User: The target is a lysozyme from Comamonadaceae, possibly a single domain of it: MDAANLKTSAEGHTIMHYFEQCRLEAYPDPGTGGAPWTIGWGDTGPDVVPGLVITQEEADQRYANRLHREFEPGVVDLLQREPTQAQFDALVSLAYNIGLANFRGSTVLRKFNQGDDIGAADAILMWNKAGGKVMLGLKRRRTAERARFLGASGKQATAVGAAVSS
The starting design is a 76-residue minibinder: MEEEESSEEGKFLRKILEEAKELIKKTAHLFKPQQGLELEMLVNNAEEGLEEGDVEEAKLYIKMIFDLLEDVIKER

Backbone model:
């Protein structure tokens, strides 16, 4: 896989926007109670500090910039085989949430590169904690990402994830 | 009834999970940091499944524990 011009599809954006919830004022990590601080569509970074407030337009621009500049290329660089669009959407959504460093060392990536699609899909589910605590929102998101990886539409994947109750 | 049958399977899975945890301890010196992190996550997830009576969830994570341990050992 090289030179591929892979982009997250509208189906992937549906999932990410559902689970990242757009916030216009910076808030702390629910699992840690502090850093890293988050704003917009799940955006973190050194400029996201307590008290930061942005507009909706700014949130949308931050999301697009980080996705196109960092996460889409970062995921592409790690893949050793061509993904389907659904697989790519799911892997980008996962990497956006857990970080490229965690994705690089993950069983998800290893199984995908080995051609074990089911193993990769199932490994997505393990990433369900923040600050050492299982978070229902993360269980729902991982379930949606697994469903997308396996071919579900963004709407179907979101519904499957949202149905997880514990 | 059905709840008792699930409880028996849960007891069996608990025994298997405890065996996996012992194997993790015995092989810990072989882990790369990321592997150790994932094994810890998998054990915690399996335990949650058992505590909630979700035997299918517990089975999934227990299988992943053994799959990862096998990979760690083969890499050596």
């Amino acid at each position: 896989m090289d030179a591929a011009n892979l982009k997250t599809s509208a189906e992937g954006h549906t999932i990410m926007h559902y689970f990242e919830q757009c916030r216009l004022e910076a808030y702390p990590d629910p699992g840690t109670g502090g850093a890293p601080w988050t704003i917009g569509w799940g955006d973190t970074g050194p400029d996201v500090v307590p008290g930061l407030v942005i507009t909706q337009e700014e949130a949308d621009q931050r999301y697009a910039n980080r996705l196109h500049r960092e996460f889409e290329p970062g995921v592409v660089d790690l893949l050793q085989r061509e993904p389907t669009q659904a697989q790519f959407d799911a892997l980008v959504s996962l990497a956006y949430n857990i970080g490229l460093a965690n994705f690089r060392g993950s069983t998800v990536l290893r199984k995908f590169n080995q051609g074990d699609d089911i193993g990769a899909a199932d490994a997505i589910l393990m990433w369900n904690k923040a600050g050492g605590k299982v978070m229902l929102g993360l269980k729902r998101r991982r379930t949606a990402e697994r469903a997308r990886f396996l071919g579900a539409s963004g709407k179907q994947a979101t519904a499957v994830g949202a149905a997880v109750s514990s | 009834m059905e709840e008792e049958e699930s409880s028996e399977e849960g007891k069996f899975l608990r025994k298997i999970l405890e065996e996996a945890k012992e194997l993790i301890k015995k092989t810990a010196h072989l882990f790369k940091p990321q592997q150790g992190l994932e094994l810890e996550m998998l054990v915690n997830n399996a335990e949650e499944g058992l505590e909630e009576g979700d035997v299918e969830e517990a089975k999934l994570y227990i299988k992943m524990i053994f799959d990862l341990l096998e990979d760690v050992i083969k890499e050596r």
Where do they meet?

Advisor: The binder's second and third helices lie across target residues Leu125, Met126 and Trp127. Around these are the target's Gly105 to Thr107, Asp122, Val134 and several positive side chains: Arg110, Lys111, Lys129 and Lys139. All structures here are predicted, and every binding outcome is scored from them rather than measured.

User: What happens with glutamate 38 to arginine plus leucine 42 to isoleucine in the binder?

Advisor: The design ranks far lower. Glu38, on the second helix, hydrogen bonds to the target's Thr107 and its backbone, while Leu42 rests on the target's Met126. The variant has no reliable placement. Arginine cannot accept those hydrogen bonds, a plausible cause, though the two swaps are not separated.

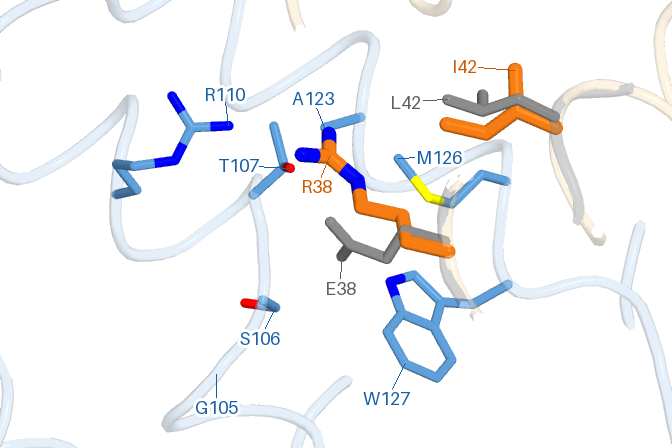
Glutamate 38 to arginine and leucine 42 to isoleucine, overlaid on the earlier pose near Thr107 and Met126, with old side chains gray, new ones orange and target residues blue. Dashes in these pictures mark polar contacts in a single prediction; a bond that most other predictions lack is treated as absent in the text.

User: What about glutamate 48 to tyrosine?

Advisor: Predicted binding is greatly reduced. Glu48, farther along the second helix, touches the target's Val134. With tyrosine, the prediction settles on no clear binding position, which that one contact does not explain.

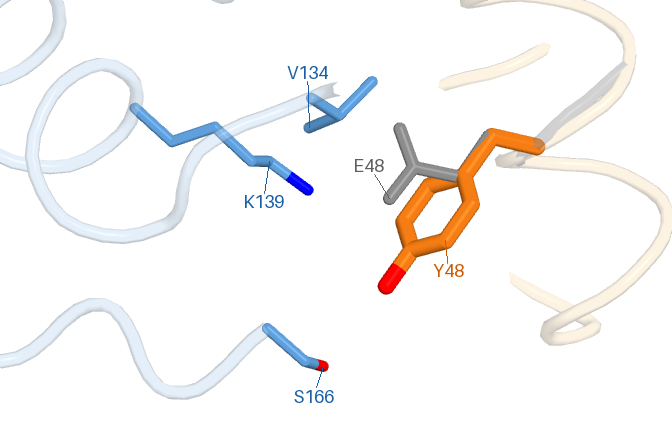
Glutamate 48 to tyrosine, overlaid on the earlier pose near target Val134, Lys139 and Ser166.

User: And glutamate 38 to phenylalanine?

Advisor: This swap is predicted to impair binding severely. Glu38 fits against the target's Ser106, Thr107 and Met126, whereas the variant finds no dependable fit. A ring offers surface for packing but nothing to replace the hydrogen bonds to Thr107, which suggests that this spot needs a polar partner.

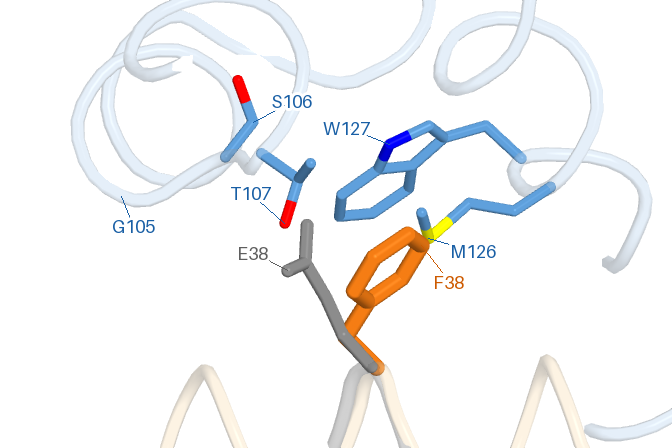
Glutamate 38 to phenylalanine, overlaid on the earlier pose near target Ser106, Thr107 and Met126.

User: How does leucine 42 to methionine fare?

Advisor: It ranks much lower, although both side chains touch the target's Met126. Elsewhere, the binder's Gln34 loses its hydrogen bond to the target's Asn102, and its Asn44 and Glu48 leave the target's Lys129 and Val134. The binder's Asp67 gains salt bridges to the target's Arg110 and Lys111, and its Asp71 a hydrogen bond to the target's Gln114. The longer side chain may shift how the whole binder sits.

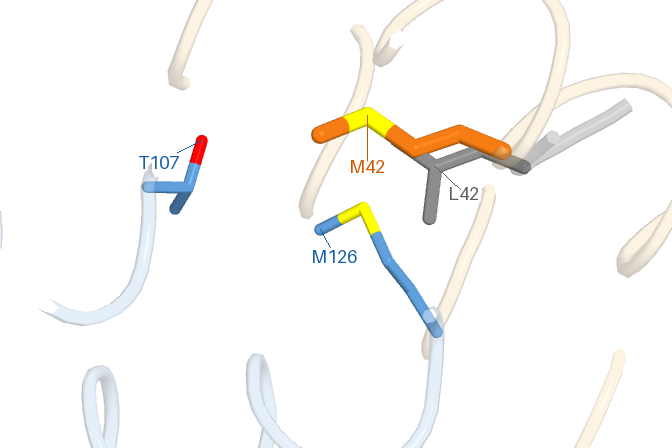
Leucine 42 to methionine, beside target Thr107 and Met126.

User: What follows from methionine 41 to tyrosine with asparagine 45 to isoleucine?

Advisor: Predicted affinity is far lower. On the second helix, Met41 lies against the target's Met126 and Trp127, and Asn45 hydrogen bonds to its Asn128, Lys129 and Met126 backbone. No trustworthy complex emerges after the swaps. Isoleucine's side chain cannot make those bonds and tyrosine may be too bulky, so either could be responsible.

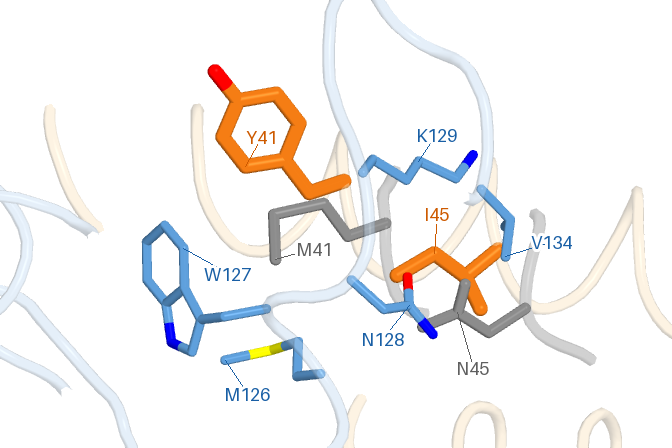
Methionine 41 to tyrosine and asparagine 45 to isoleucine, with target Met126 through Lys129.

User: And leucine 42 to glutamate with tyrosine 61 to tryptophan?

Advisor: The pair is far inferior by the score. Tyr61, on the third helix, covers the target's Leu125 and Met126 and hydrogen bonds to the Leu125 backbone, while Leu42 also meets Met126. The variant's position is uncertain. A charge and a larger ring might each disturb this hydrophobic patch.

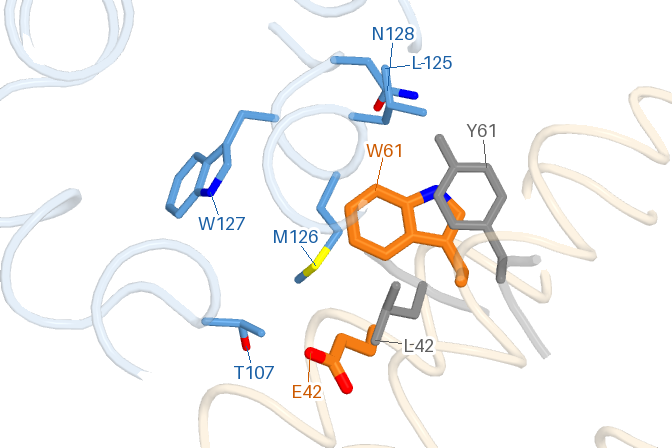
Leucine 42 to glutamate and tyrosine 61 to tryptophan, around target Leu125 and Met126.

User: What about leucine 37 to glutamine with glutamate 52 to lysine?

Advisor: This design ranks higher and becomes the best design so far. Both positions are on the second helix, and neither residue at 37 keeps a steady hold on the target. Glu52 only grazes the target's Lys139 and Ser166, whereas Lys52 hydrogen bonds to the Ser166 backbone. That bond may help despite the like charge of Lys139 nearby, but neither swap can be credited alone.

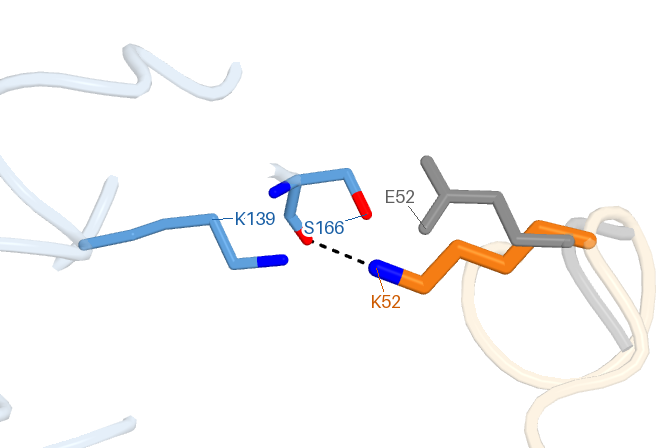
Glutamate 52 to lysine, near target Lys139 and Ser166.

User: From there, what does leucine 42 to phenylalanine with glutamate 57 to histidine do?

Advisor: Predicted binding is sharply reduced, and the binder is no longer placed with confidence. Leu42 sits on the target's Met126, where a ring may not fit. Glu57, on the third helix, only brushes the target's Lys139 here, though histidine would remove a complementary charge.

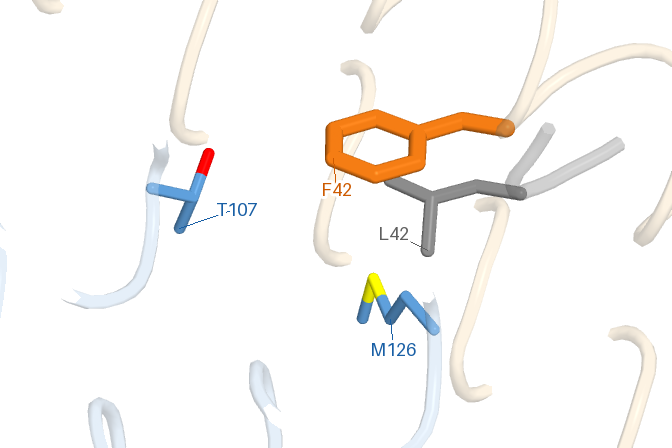
Leucine 42 to phenylalanine, beside target Thr107 and Met126.

User: And glutamate 38 to leucine?

Advisor: It ranks far below the best design so far. Glutamate's hydrogen bonds to the target's Thr107 give way to an unresolved binding position. Leucine is much closer to glutamate in size than phenylalanine is, so the missing carboxylate looks a likelier explanation than bulk.

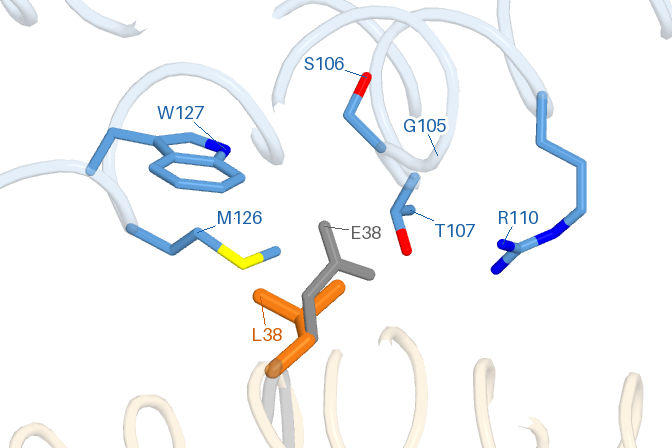
Glutamate 38 to leucine, overlaid on the earlier pose near target Ser106, Thr107 and Met126.

User: What if methionine 41 and tyrosine 61 both go to isoleucine?

Advisor: Together they are predicted to impair binding heavily. The original residues cover the target's Leu125, Met126 and Trp127, and the variant has no convincing placement. Isoleucine is hydrophobic too, but it is shorter and branches near the backbone, so it may not reach the same surfaces.

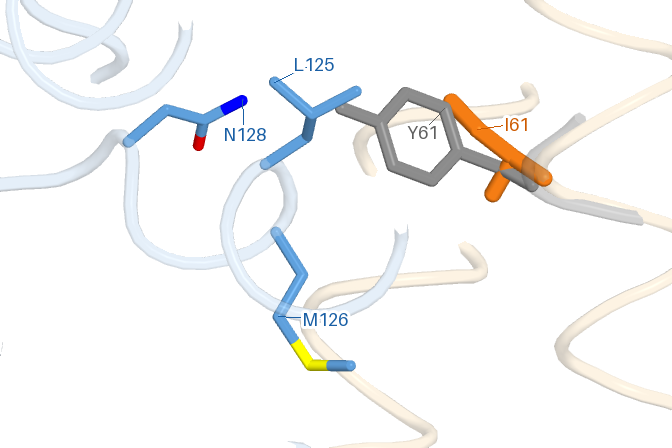
Tyrosine 61 to isoleucine, overlaid on the earlier pose near target Leu125, Met126 and Asn128.

User: How about lysine 52 to leucine with methionine 64 to leucine?

Advisor: Predicted affinity is much lower. Leu52 loses lysine's bond to the target's Ser166 and makes no lasting contact. On the third helix, Met64 spans the target's Asp122 and Ala123, but Leu64 reaches only Ala123. The binder's Glu48 gains a salt bridge to the target's Lys129, which apparently does not make up for the losses.

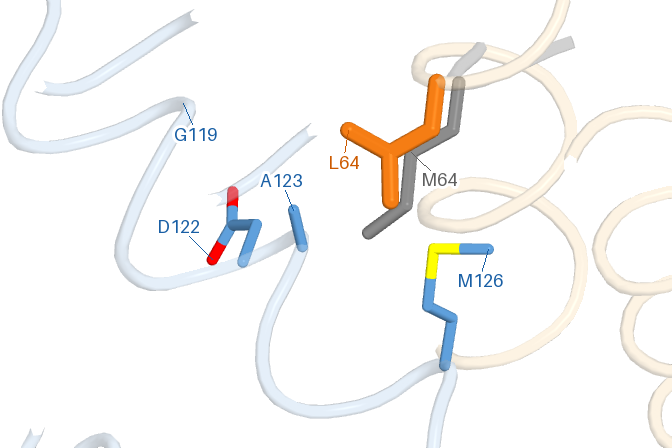
Methionine 64 to leucine, near target Asp122, Ala123 and Met126.

User: And glutamine 34 to lysine?

Advisor: That design is much inferior by the score. Gln34, early in the second helix, hydrogen bonds to the target's backbone at Asn102 and Gly105. With lysine, no clear arrangement emerges. A neutral amide can both donate and accept hydrogen bonds, and may suit this exposed backbone better than a longer, charged donor.

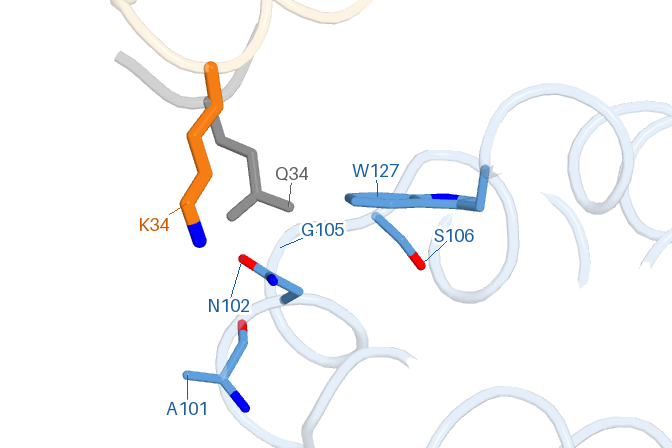
Glutamine 34 to lysine, near target Asn102, Gly105 and Ser106.

User: What comes of asparagine 44 to aspartate with tyrosine 61 to phenylalanine?

Advisor: Predicted binding is improved, making this the best design so far. Asn44, on the second helix, hardly meets the target's Lys129, while Asp44 lies against it and forms a salt bridge. Phe61 still covers the target's Leu125 and Met126, without tyrosine's hydrogen bond. The binder's Asn45 loses its bond to the target's Lys129, and its Asp71 a salt bridge to the target's Lys111. The new charge pair plausibly helps, though the swaps are not tested apart.

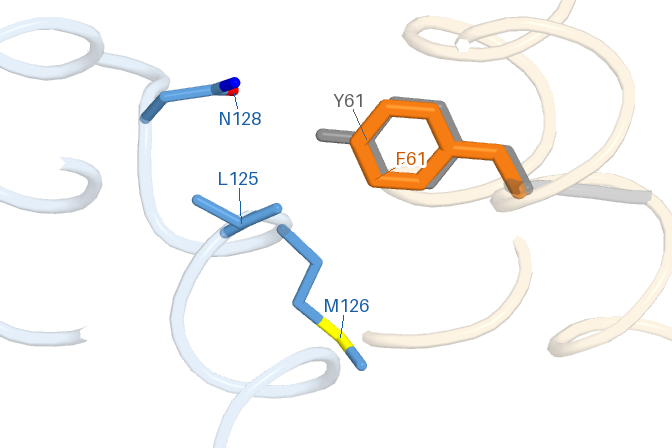
Tyrosine 61 to phenylalanine, with target Leu125, Met126 and Asn128.

User: On that design, what about glutamine 37 to glutamate with glutamate 38 to arginine?

Advisor: It ranks far lower, with no dependable complex. Gln37 only skims the target's Asn102 and Trp127, whereas Glu38 holds the hydrogen bonds to its Thr107. Given the other swaps at 38, losing those bonds is the likelier cause, and an acid one position earlier does not seem to substitute.

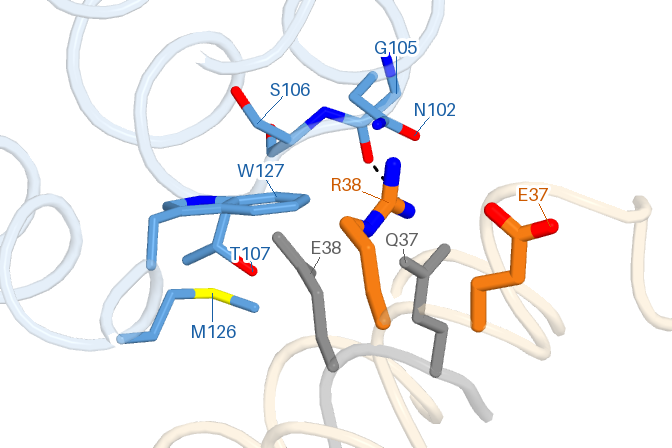
Glutamine 37 to glutamate and glutamate 38 to arginine, near target Asn102, Thr107 and Trp127.

User: And aspartate 44 to tyrosine with leucine 60 to histidine?

Advisor: Predicted affinity is far lower. Asp44 pairs with the target's Lys129, and Leu60, on the third helix, leans on the target's Asp122. The variant's placement is unreliable. It gives up both a complementary charge and an aliphatic contact, and either might matter.

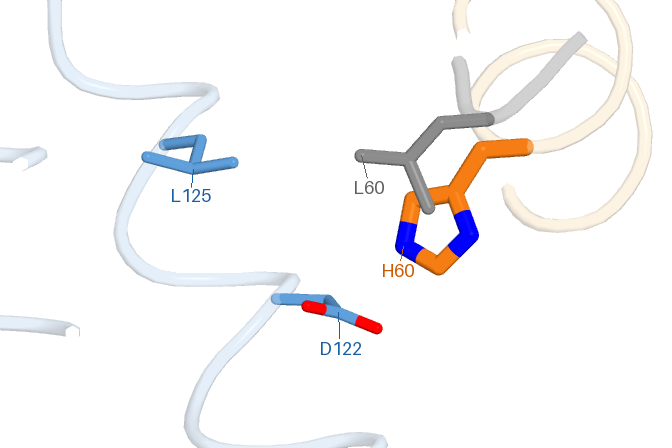
Leucine 60 to histidine, near target Asp122 and Leu125.

User: What does leucine 60 to isoleucine do?

Advisor: The swap is predicted to impair binding. Both side chains touch the target's Asp122, so the contacts do not account for the drop. Leucine's shape, or its greater preference for helices, may suit the position better.

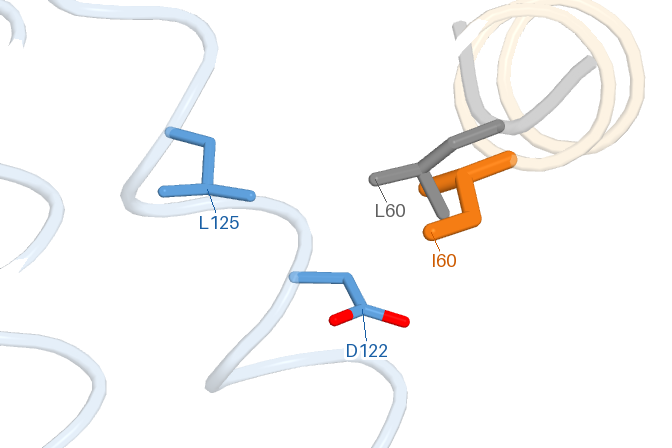
Leucine 60 to isoleucine, near target Asp122 and Leu125.

User: And glutamate 48 to tyrosine in the current design?

Advisor: Here it ranks higher and gives the best design so far. Glu48 touches the target's Val134 and forms a salt bridge with its Lys139. Tyr48 trades that bridge for broader packing across the target's Val134, Lys139 and Ser166. The same swap ranks far lower in the starting design, so its value seems to depend on the changes at binder positions 37, 44, 52 and 61, though which of them matters is unclear.

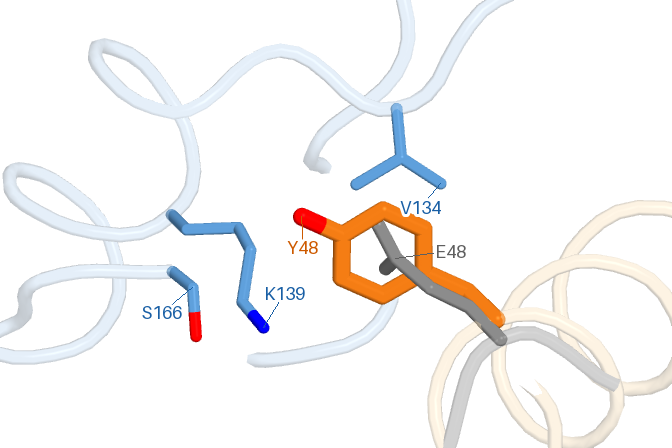
Glutamate 48 to tyrosine, with target Val134, Lys139 and Ser166.

User: What about glutamate 57 to alanine with phenylalanine 61 to leucine?

Advisor: Predicted binding is strongly reduced. Glu57 forms a salt bridge with the target's Lys139, and Phe61 lies over its Leu125 and Met126. The variant has no settled position. Losing the charge, the ring's broad face or both could explain this.

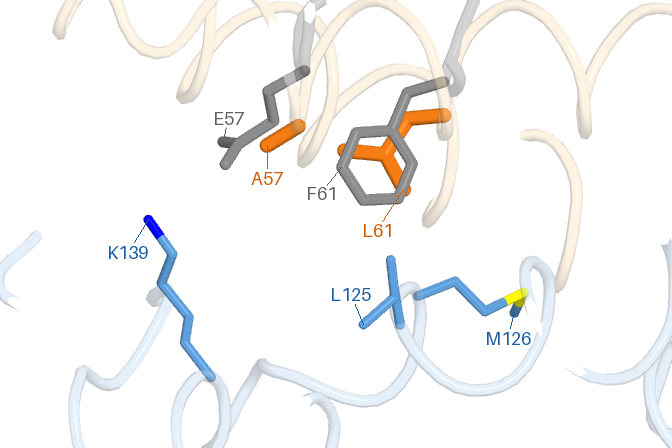
Glutamate 57 to alanine and phenylalanine 61 to leucine, with target Leu125, Met126 and Lys139.

User: Which design is best overall?

Advisor: The one carrying Gln37, Asp44, Tyr48, Lys52 and Phe61 ranks far higher than the start, and its interface is predicted with confidence. Its sequence is: MEEEESSEEGKFLRKILEEAKELIKKTAHLFKPQQGQELEMLVDNAEYGLEKGDVEEAKLFIKMIFDLLEDVIKER

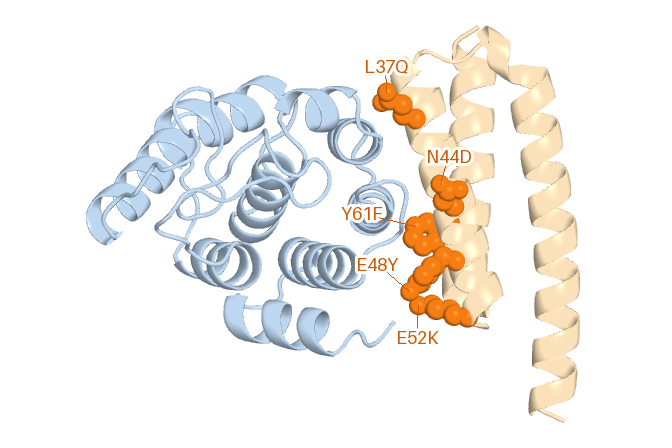
The whole final complex, with the target pale blue, the binder pale orange and side chains that differ from the start as orange spheres.

User: What does this target want from a binder?

Advisor: The predictions favor a closely fitted hydrophobic center over the target's Leu125, Met126 and Trp127, supplied by the binder's Met41, Leu42 and Phe61. The binder's Leu60 and Met64 extend this packing to the target's Asp122.

Around that center, they favor specific polar partners. The clearest is the binder's Glu38, bonded to the target's Thr107. Amides at binder positions 34 and 45 meet the target near Gly105 and Asn128, while the binder's acidic Asp44, Glu57 and Asp71 pair with the target's Lys129, Lys139 and Arg110 with Lys111, respectively. Near the target's Val134 and Ser166, the binder's Lys52 offers a backbone hydrogen bond, and Tyr48 is favored only with the other retained swaps in place.

The predictions argue against replacing the binder's Glu38, putting lysine at 34, or treating hydrophobic residues as interchangeable, since even modest changes at 42 and 60 rank lower. The preferences at 41, 44, 45, 52, 57, 61 and 64 are less certain, because they rest on paired swaps.